Scientist: The target is a NEDD8 family protein from Opisthokonta: MQIKVKTLTGRDMPLDVEPQDKIIRIKEMMEEKEGISPAQQRLIFNGSQLNDDQTVQEAGIQAGASLHLVLTLRGGN

The starting antibody Fv, numbered sequentially along each chain, is: VH: QVQLQESGPGLVKPSETLSLTCSVSGATIEVYWDIWIRQPAGKGLEWIGRFFFDGDTNYNPSLRSRVTMSVDTSKNQFSLKLTSVTAADTAVYYCARDVLIEYGTGPKDYWGQGTLVTVSS VL: DIQMTQSPATLSASVGDRVSITCRASQSVYNYLAWYQQKPGKAPKLLIYKGSSLQSGVPSRFSGSGSGSEFTLTISSLQPDDFAIYYCQQYGNNRYTFGQGTKVEIK

The two are predicted to dock like this:
């Protein structure tokens, strides 16, 4: 099913995911597209930060869902 | 410690545009979304729309054709315009800000006190 | 559009009573369900988020349960400060909807 990940630059990045995929898989797909490591990514859906070991189905993510990608702020980097 | 305050005309004539501003003060949080909600006298709450920190917007489908939200980051304000108003748009209007739910701390939601807008000749 | 239906519309109770309010969604909202309390002339106040999580600063006599399409707010021992109107709100999609409200009033 297709979902959208909205980046901080305002671009919508379409991704194809399956209900059993874990959130970490979405972060890996975004790394391939944007070059940002999963460790620096926070994915936000319906006002909640998603956990890496959660599945797409467990989070309630359905076709056409919009996720927001936010980067972790890090001191000294 | 975040505070919100609605401002704008309390009386609007039918067919004109309702225009409200929400002023936000206090600490800035990076991940948030701004919300307008209204409540007619003696009735329930109706969501109008939301504006994410990154510019993404969503409107109540029943109002979508008449509603616009905007943000002025230099003044820490966000605004609502609702066009072609009728008596059915008479309500208390609330602005609100939701912030990211953090692990172990829960969400923080902030509301203005509400402002009554009356649509009347 | 996800319709949220609360029951009862009005609940008359005495201090010390255990009261429950239900909220039904027209389709699953998973656990993306919040409960609000509103007193006259005041903005709503968040009580419960994610169906069952208690907001910081809210007394432990408030609890939420349920998931999917049916949710319950329970007040284990009603206090004078709890006479108010209560709303559920779903945030399981990009179009928030509220229940019609439940007024809890003194018997």
């Amino acid at each position: 099913m297709q979902i959208k990940v909205k980046t901080l630059t305002g671009r919508d990045m379409p991704l194809d995911v399956e209900p059993q995929d874990k959130i970490i898989r979405i972060k890996e797909m975004m790394e391939e597209k944007e070059g940002i490591s999963p460790a620096q990514q926070r994915l936000i859906f319906n006002g909640s930060q998603l956990n890496d070991d959660q599945t797409v189905q467990e989070a309630g993510i359905q076709a056409g869902a919009s996720l927001h990608l936010v980067l972790t702020l890090r001191g000294g980097n | 410690q975040v505070q919100l305050q609605e401002s704008g005309p309390g009386l609007v004539k039918p067919s004109e545009t309702l225009s409200l501003t929400c002023s936000v003060s206090g600490a800035t949080i990076e991940v948030y979304w701004d919300i307008w909600i209204r409540q007619p006298a003696g009735k329930g709450l109706e969501w109008i729309g939301r504006f994410f920190f990154d510019g993404d917007t969503n409107y109540n489908p029943s109002l979508r054709s008449r509603v616009t939200m905007s943000v002025d980051t230099s003044k820490n304000q966000f605004s609502l315009k609702l066009t072609s108003v009728t008596a059915a748009d008479t309500a208390v209007y609330y602005c609100a800000r939701d912030v990211l739910i953090e692990y172990g701390t829960g969400p923080k939601d902030y509301w203005g006190q509400g402002t009554l807008v009356t649509v009347s000749s | 559009d996800i319709q949220m239906t609360q029951s009862p519309a009005t609940l008359s109770a005495s201090v010390g009573d255990r009261v429950s309010i239900t909220c039904r969604a027209s389709q699953s909202v998973y656990n993306y369900l919040a409960w609000y309390q509103q007193k006259p002339g005041k903005a709503p106040k968040l009580l419960i988020y994610k169906g069952s999580s208690l907001q910081s600063g809210v007394p432990s006599r408030f609890s939420g349960s349920g998931s999917g399409s049916e949710f319950t707010l329970t007040i284990s021992s009603l206090q004078p400060d709890d006479f108010a109107i209560y709303y559920c709100q779903q945030y399981g999609n990009n179009r928030y909807t509220f229940g019609q409200g439940t007024k809890v009033e003194i018997k």

Colleague: All structures and binding effects here are predictions, not measurements.

Scientist: What happens with heavy F52G? That CDR-H2 ring rests against the target's H68.

Colleague: It comes out behind the starting design in the prediction, with no reliable binding arrangement. Glycine has no side chain, so the likely cost is the lost ring contact.

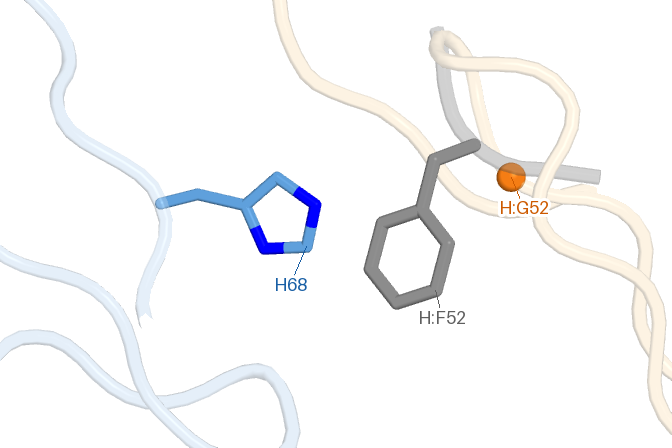
Heavy F52G beside target H68, with the old side chain gray, the new residue orange and the target blue. Only one of the repeated predictions is pictured each time, with dashes for its possible hydrogen bonds; the description keeps to bonds found in a majority of the models.

Scientist: And light Y30T, in CDR-L1, where tyrosine lies against target G60?

Colleague: This mutant also comes out behind, and its placement is uncertain. Glycine leaves backbone exposed for a flat ring to cover, and threonine may be too short.

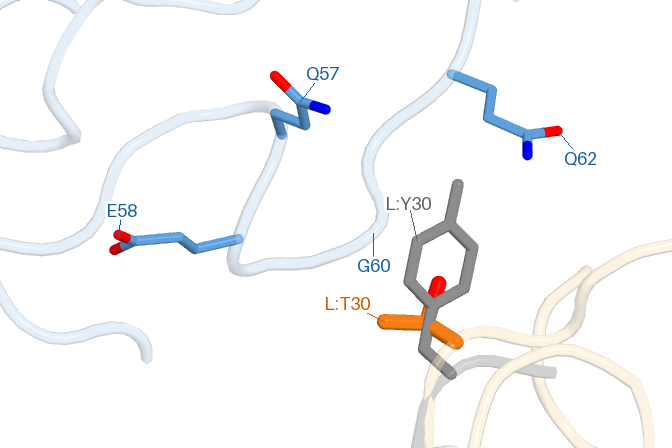
Light Y30T near target Q57, E58, G60 and Q62.

Scientist: Heavy L100, in CDR-H3, touches target I44. How does L100M fare?

Colleague: The prediction puts it behind, without a dependable pose. Methionine is still hydrophobic, but its flexible chain may fit I44 less snugly.

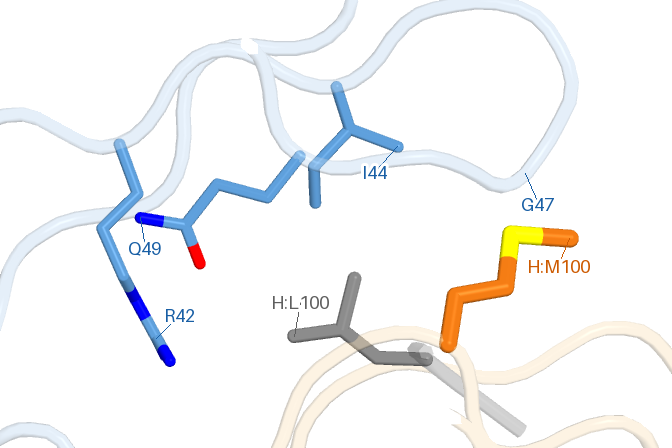
Heavy L100M near target R42, I44, G47 and Q49.

Scientist: Next is heavy D56Q + heavy L100W + light Y30T. Besides those I44 and G60 contacts, this involves D56, which forms a salt bridge with target K6 and a hydrogen bond with H68.

Colleague: It comes out behind, with no clear docking. Glutamine cannot keep the salt bridge, but Y30T already loses alone, so neither heavy change can be judged.

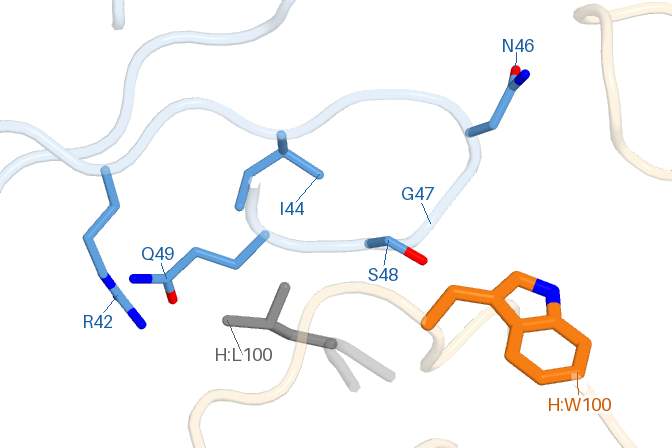
Heavy L100W, overlaid on the earlier pose, near target R42, I44 and G47.

Scientist: What about heavy D54G + L100R? D54 sits against target K6, and L100 against I44.

Colleague: Behind again in the prediction, and the complex is unresolved. Arginine may be unwelcome beside hydrophobic I44 and positive R42, though losing the acid near K6 could also matter.

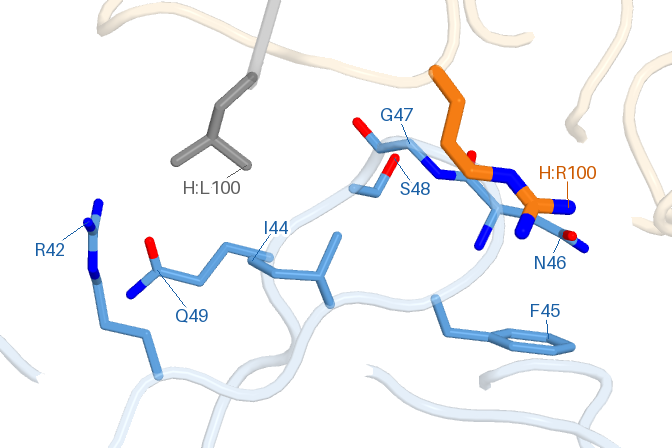
Heavy L100R, overlaid on the earlier pose, near target R42, I44 and Q49.

Scientist: Take light Y32T + N93I. Y32 contacts target N46 and A59, hydrogen bonding to the latter's backbone, while N93 only grazes N46.

Colleague: The pair comes out behind, with no trustworthy pose. Threonine probably cannot reach A59, and isoleucine removes a polar group near N46. Either could be responsible.

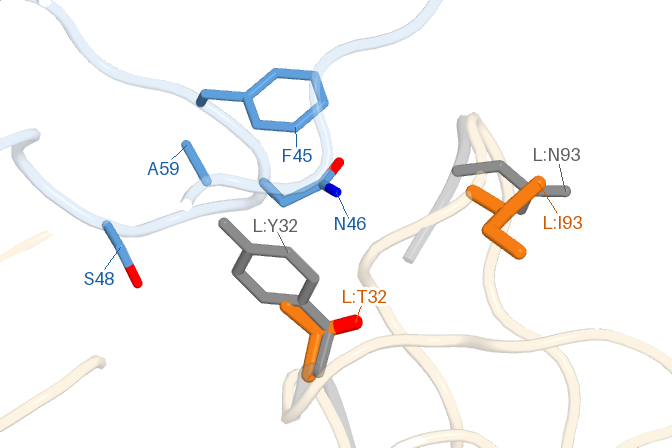
Light Y32T + N93I, overlaid on the earlier pose, near target F45, N46, S48 and A59.

Scientist: And heavy F52P + D56G + I101L? F52 meets target H68, D56 holds K6 and H68, and I101 has no consistent contact.

Colleague: The starting design remains the incumbent, as this mutant comes out behind and cannot be placed reliably. Removing both the ring and the acid from CDR-H2 plausibly hurts, but the changes aren't separated.

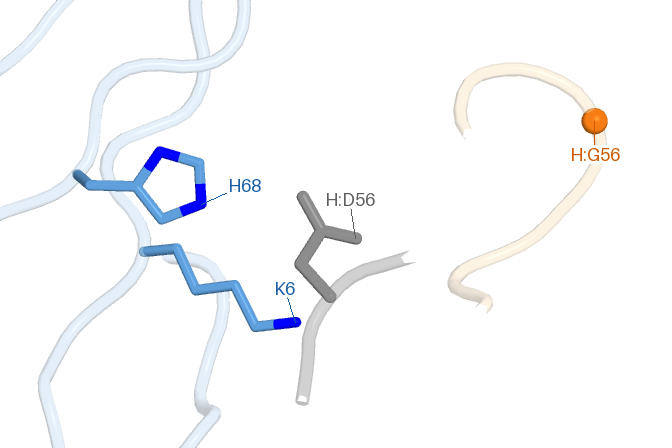
Heavy D56G, overlaid on the earlier pose, beside target K6 and H68.

Scientist: What does light Y30Q do in place of the ring on target G60?

Colleague: It comes out behind, with its docking in doubt. Glutamine reaches farther than threonine, so length and polarity apparently aren't enough.

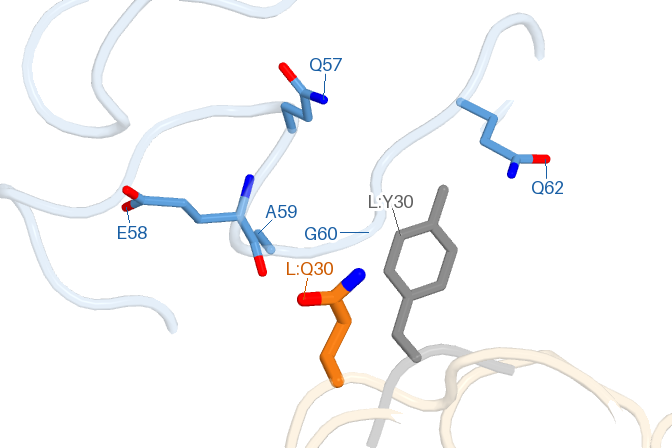
Light Y30Q near target Q57, A59, G60 and Q62.

Scientist: How about heavy F52N + I101H, replacing the ring on target H68 and a residue with no lasting contact?

Colleague: In the prediction it falls behind and finds no settled pose. That fits a need for the ring at 52, although I101H may contribute.

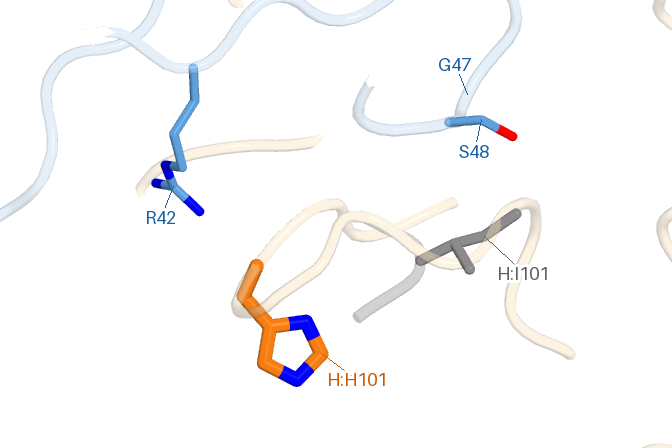
Heavy I101H, overlaid on the earlier pose, near target R42, G47 and S48.

Scientist: Then light Y30L, again at the contact with target G60?

Colleague: Leucine comes out behind too, with no convincing arrangement. Hydrophobicity alone seems insufficient, which points to tyrosine's flat ring, its hydroxyl or both.

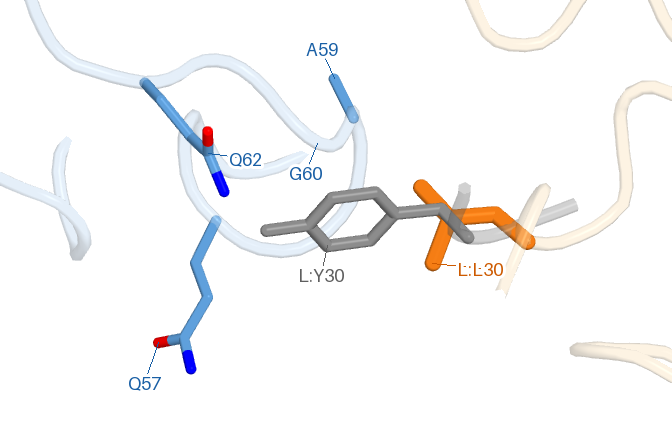
Light Y30L near target Q57, A59, G60 and Q62.

Scientist: Now heavy L100F + light Y91R + light G92N. L100 touches target I44. In CDR-L3, Y91 leans on N46, and the backbones of both light residues hydrogen bond to it.

Colleague: This one comes out ahead in the prediction and becomes the incumbent. F100 covers I44 and G47, N92 hydrogen bonds to N46, and R91 only brushes N46 and G47. Light N93 gains a backbone bond to N46, and heavy D54 a salt bridge with K6. Meanwhile heavy F53 loses V70, and D56 its bond to H68. Broader hydrophobic cover or better bonding to N46 could explain the gain, but no change is isolated.

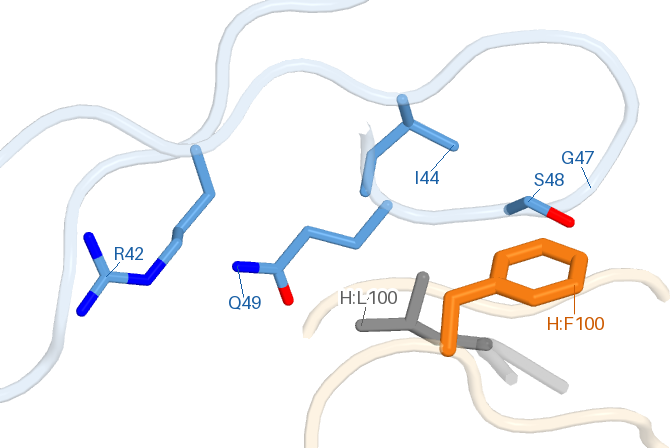
Heavy L100F near target R42, I44, G47, S48 and Q49.

Scientist: From there, what of heavy I101P + light R91G? I101 now contacts target R42, I44 and V70, while R91 skims N46 and G47.

Colleague: It comes out ahead, so both changes are carried forward. The backbones of heavy P101 and F100 hydrogen bond to R42, and G91 lightly touches N46. Heavy D56 regains H68, though D54 loses its salt bridge and F100 leaves I44. Proline may stiffen CDR-H3 in a shape suited to R42, or shedding a bulky arginine may help.

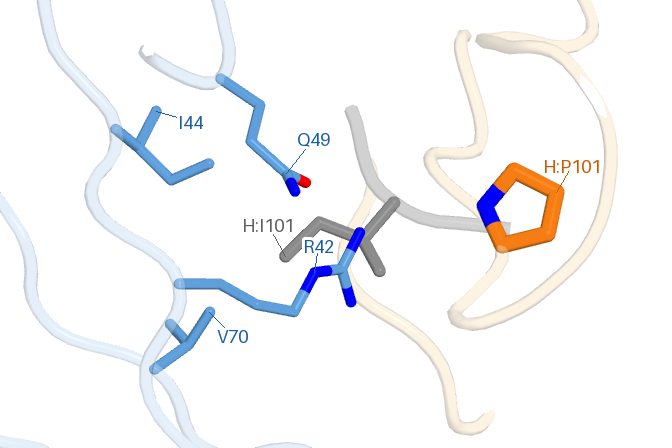
Heavy I101P near target R42, I44, Q49 and V70.

Scientist: Heavy W33, in CDR-H1, rests on target G47. What does W33F give?

Colleague: A new incumbent, since it comes out ahead in the prediction. F33 keeps G47 and adds I44, while heavy F100 picks up Q49. This change stands alone and earns the credit, probably because the smaller ring settles better against I44.

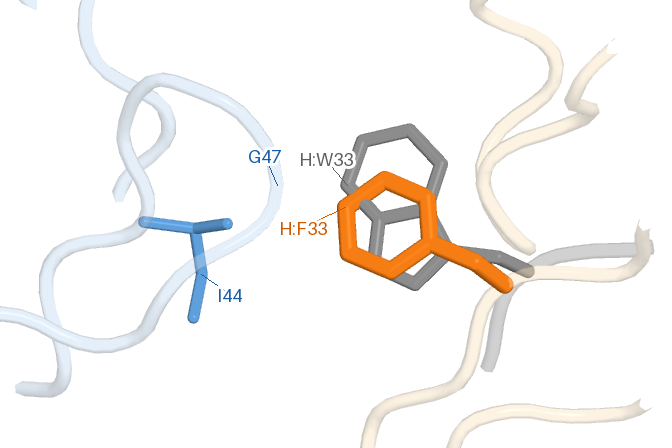
Heavy W33F beside target I44 and G47.

Scientist: Consider heavy F53Y + heavy P107G + light Y30S. F53 is back against target V70, and P107 has no regular contact. Y30 covers G60 and now hydrogen bonds to Q62.

Colleague: That mutant comes out far behind, with no credible pose. Serine likely forfeits both Y30 contacts, consistent with the earlier losses there. A hydroxyl beside V70 or a looser CDR-H3 might add to the damage.

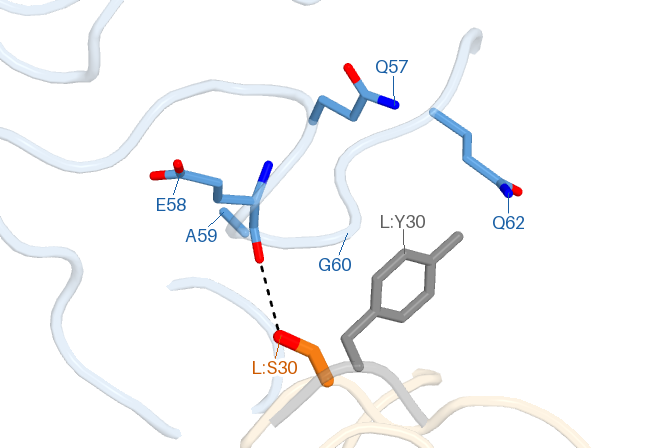
Light Y30S near target Q57, E58, G60 and Q62.

Scientist: And light Y32R? The tyrosine lies against target N46, S48 and A59, with its hydrogen bond to the A59 backbone.

Colleague: The prediction leaves it far behind, and its position is unclear. Arginine can donate hydrogen bonds, but a flexible, charged chain probably cannot replace the ring's fit along this loop.

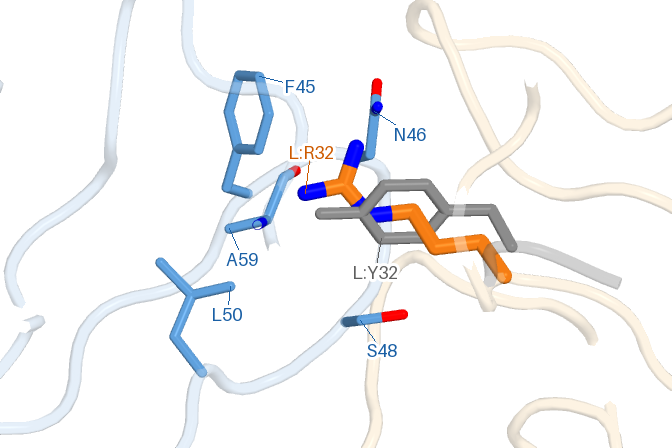
Light Y32R, overlaid on the earlier pose, near target N46, S48 and A59.

Scientist: What about heavy V31I, in CDR-H1, where valine touches target R42, I44 and V70?

Colleague: It comes out about level, so the incumbent stays. Isoleucine meets the same residues, suggesting the extra carbon is tolerated but adds little.

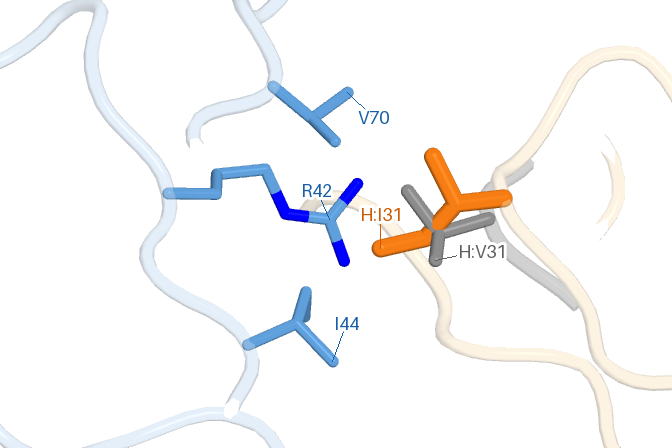
Heavy V31I beside target R42, I44 and V70.

Scientist: Which design is best overall?

Colleague: The one carrying heavy W33F + L100F + I101P and light Y91G + G92N. It comes out far ahead of the start in the prediction, with moderate confidence in its interface. Its sequence is: VH: QVQLQESGPGLVKPSETLSLTCSVSGATIEVYFDIWIRQPAGKGLEWIGRFFFDGDTNYNPSLRSRVTMSVDTSKNQFSLKLTSVTAADTAVYYCARDVFPEYGTGPKDYWGQGTLVTVSS VL: DIQMTQSPATLSASVGDRVSITCRASQSVYNYLAWYQQKPGKAPKLLIYKGSSLQSGVPSRFSGSGSGSEFTLTISSLQPDDFAIYYCQQGNNNRYTFGQGTKVEIK

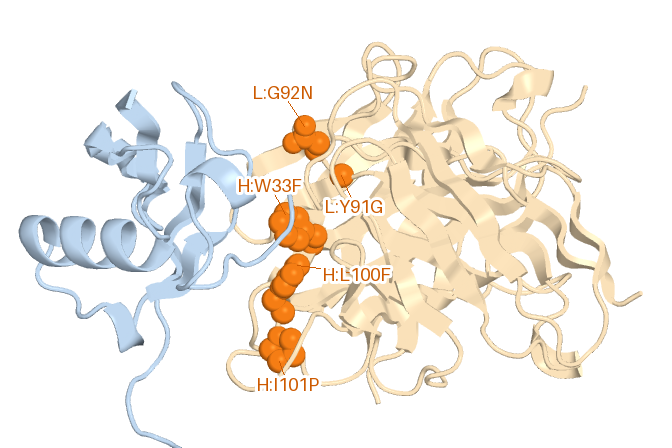
The final complex, with the target pale blue, the binder pale orange and the changed side chains as orange spheres.

Scientist: So what does this target want from a binder?

Colleague: The predictions favor hydrophobic cover over the target's strand face at I44, H68 and V70, from valine or isoleucine at heavy 31 and phenylalanines at 33, 52 and 53. At its edge, acidic heavy D56 pairs with K6 and bonds to H68. In CDR-H3, the backbones of F100 and P101 hold R42, while E102 contacts T72 and the L73 backbone.

On the light chain, they favor tyrosines at 30 and 32 against target G60, Q62, N46 and A59. Asparagines at 92 to 94 bond to N46, largely through their backbones, and K50 bonds to the Q49 backbone. The preferences at heavy 56, 100 and 101 and light 91 and 92 are less certain, because they rest on combined changes.

The predictions argue against methionine at heavy 100, the larger tryptophan at heavy 33, and above all giving up the rings at heavy 52, light 30 and light 32.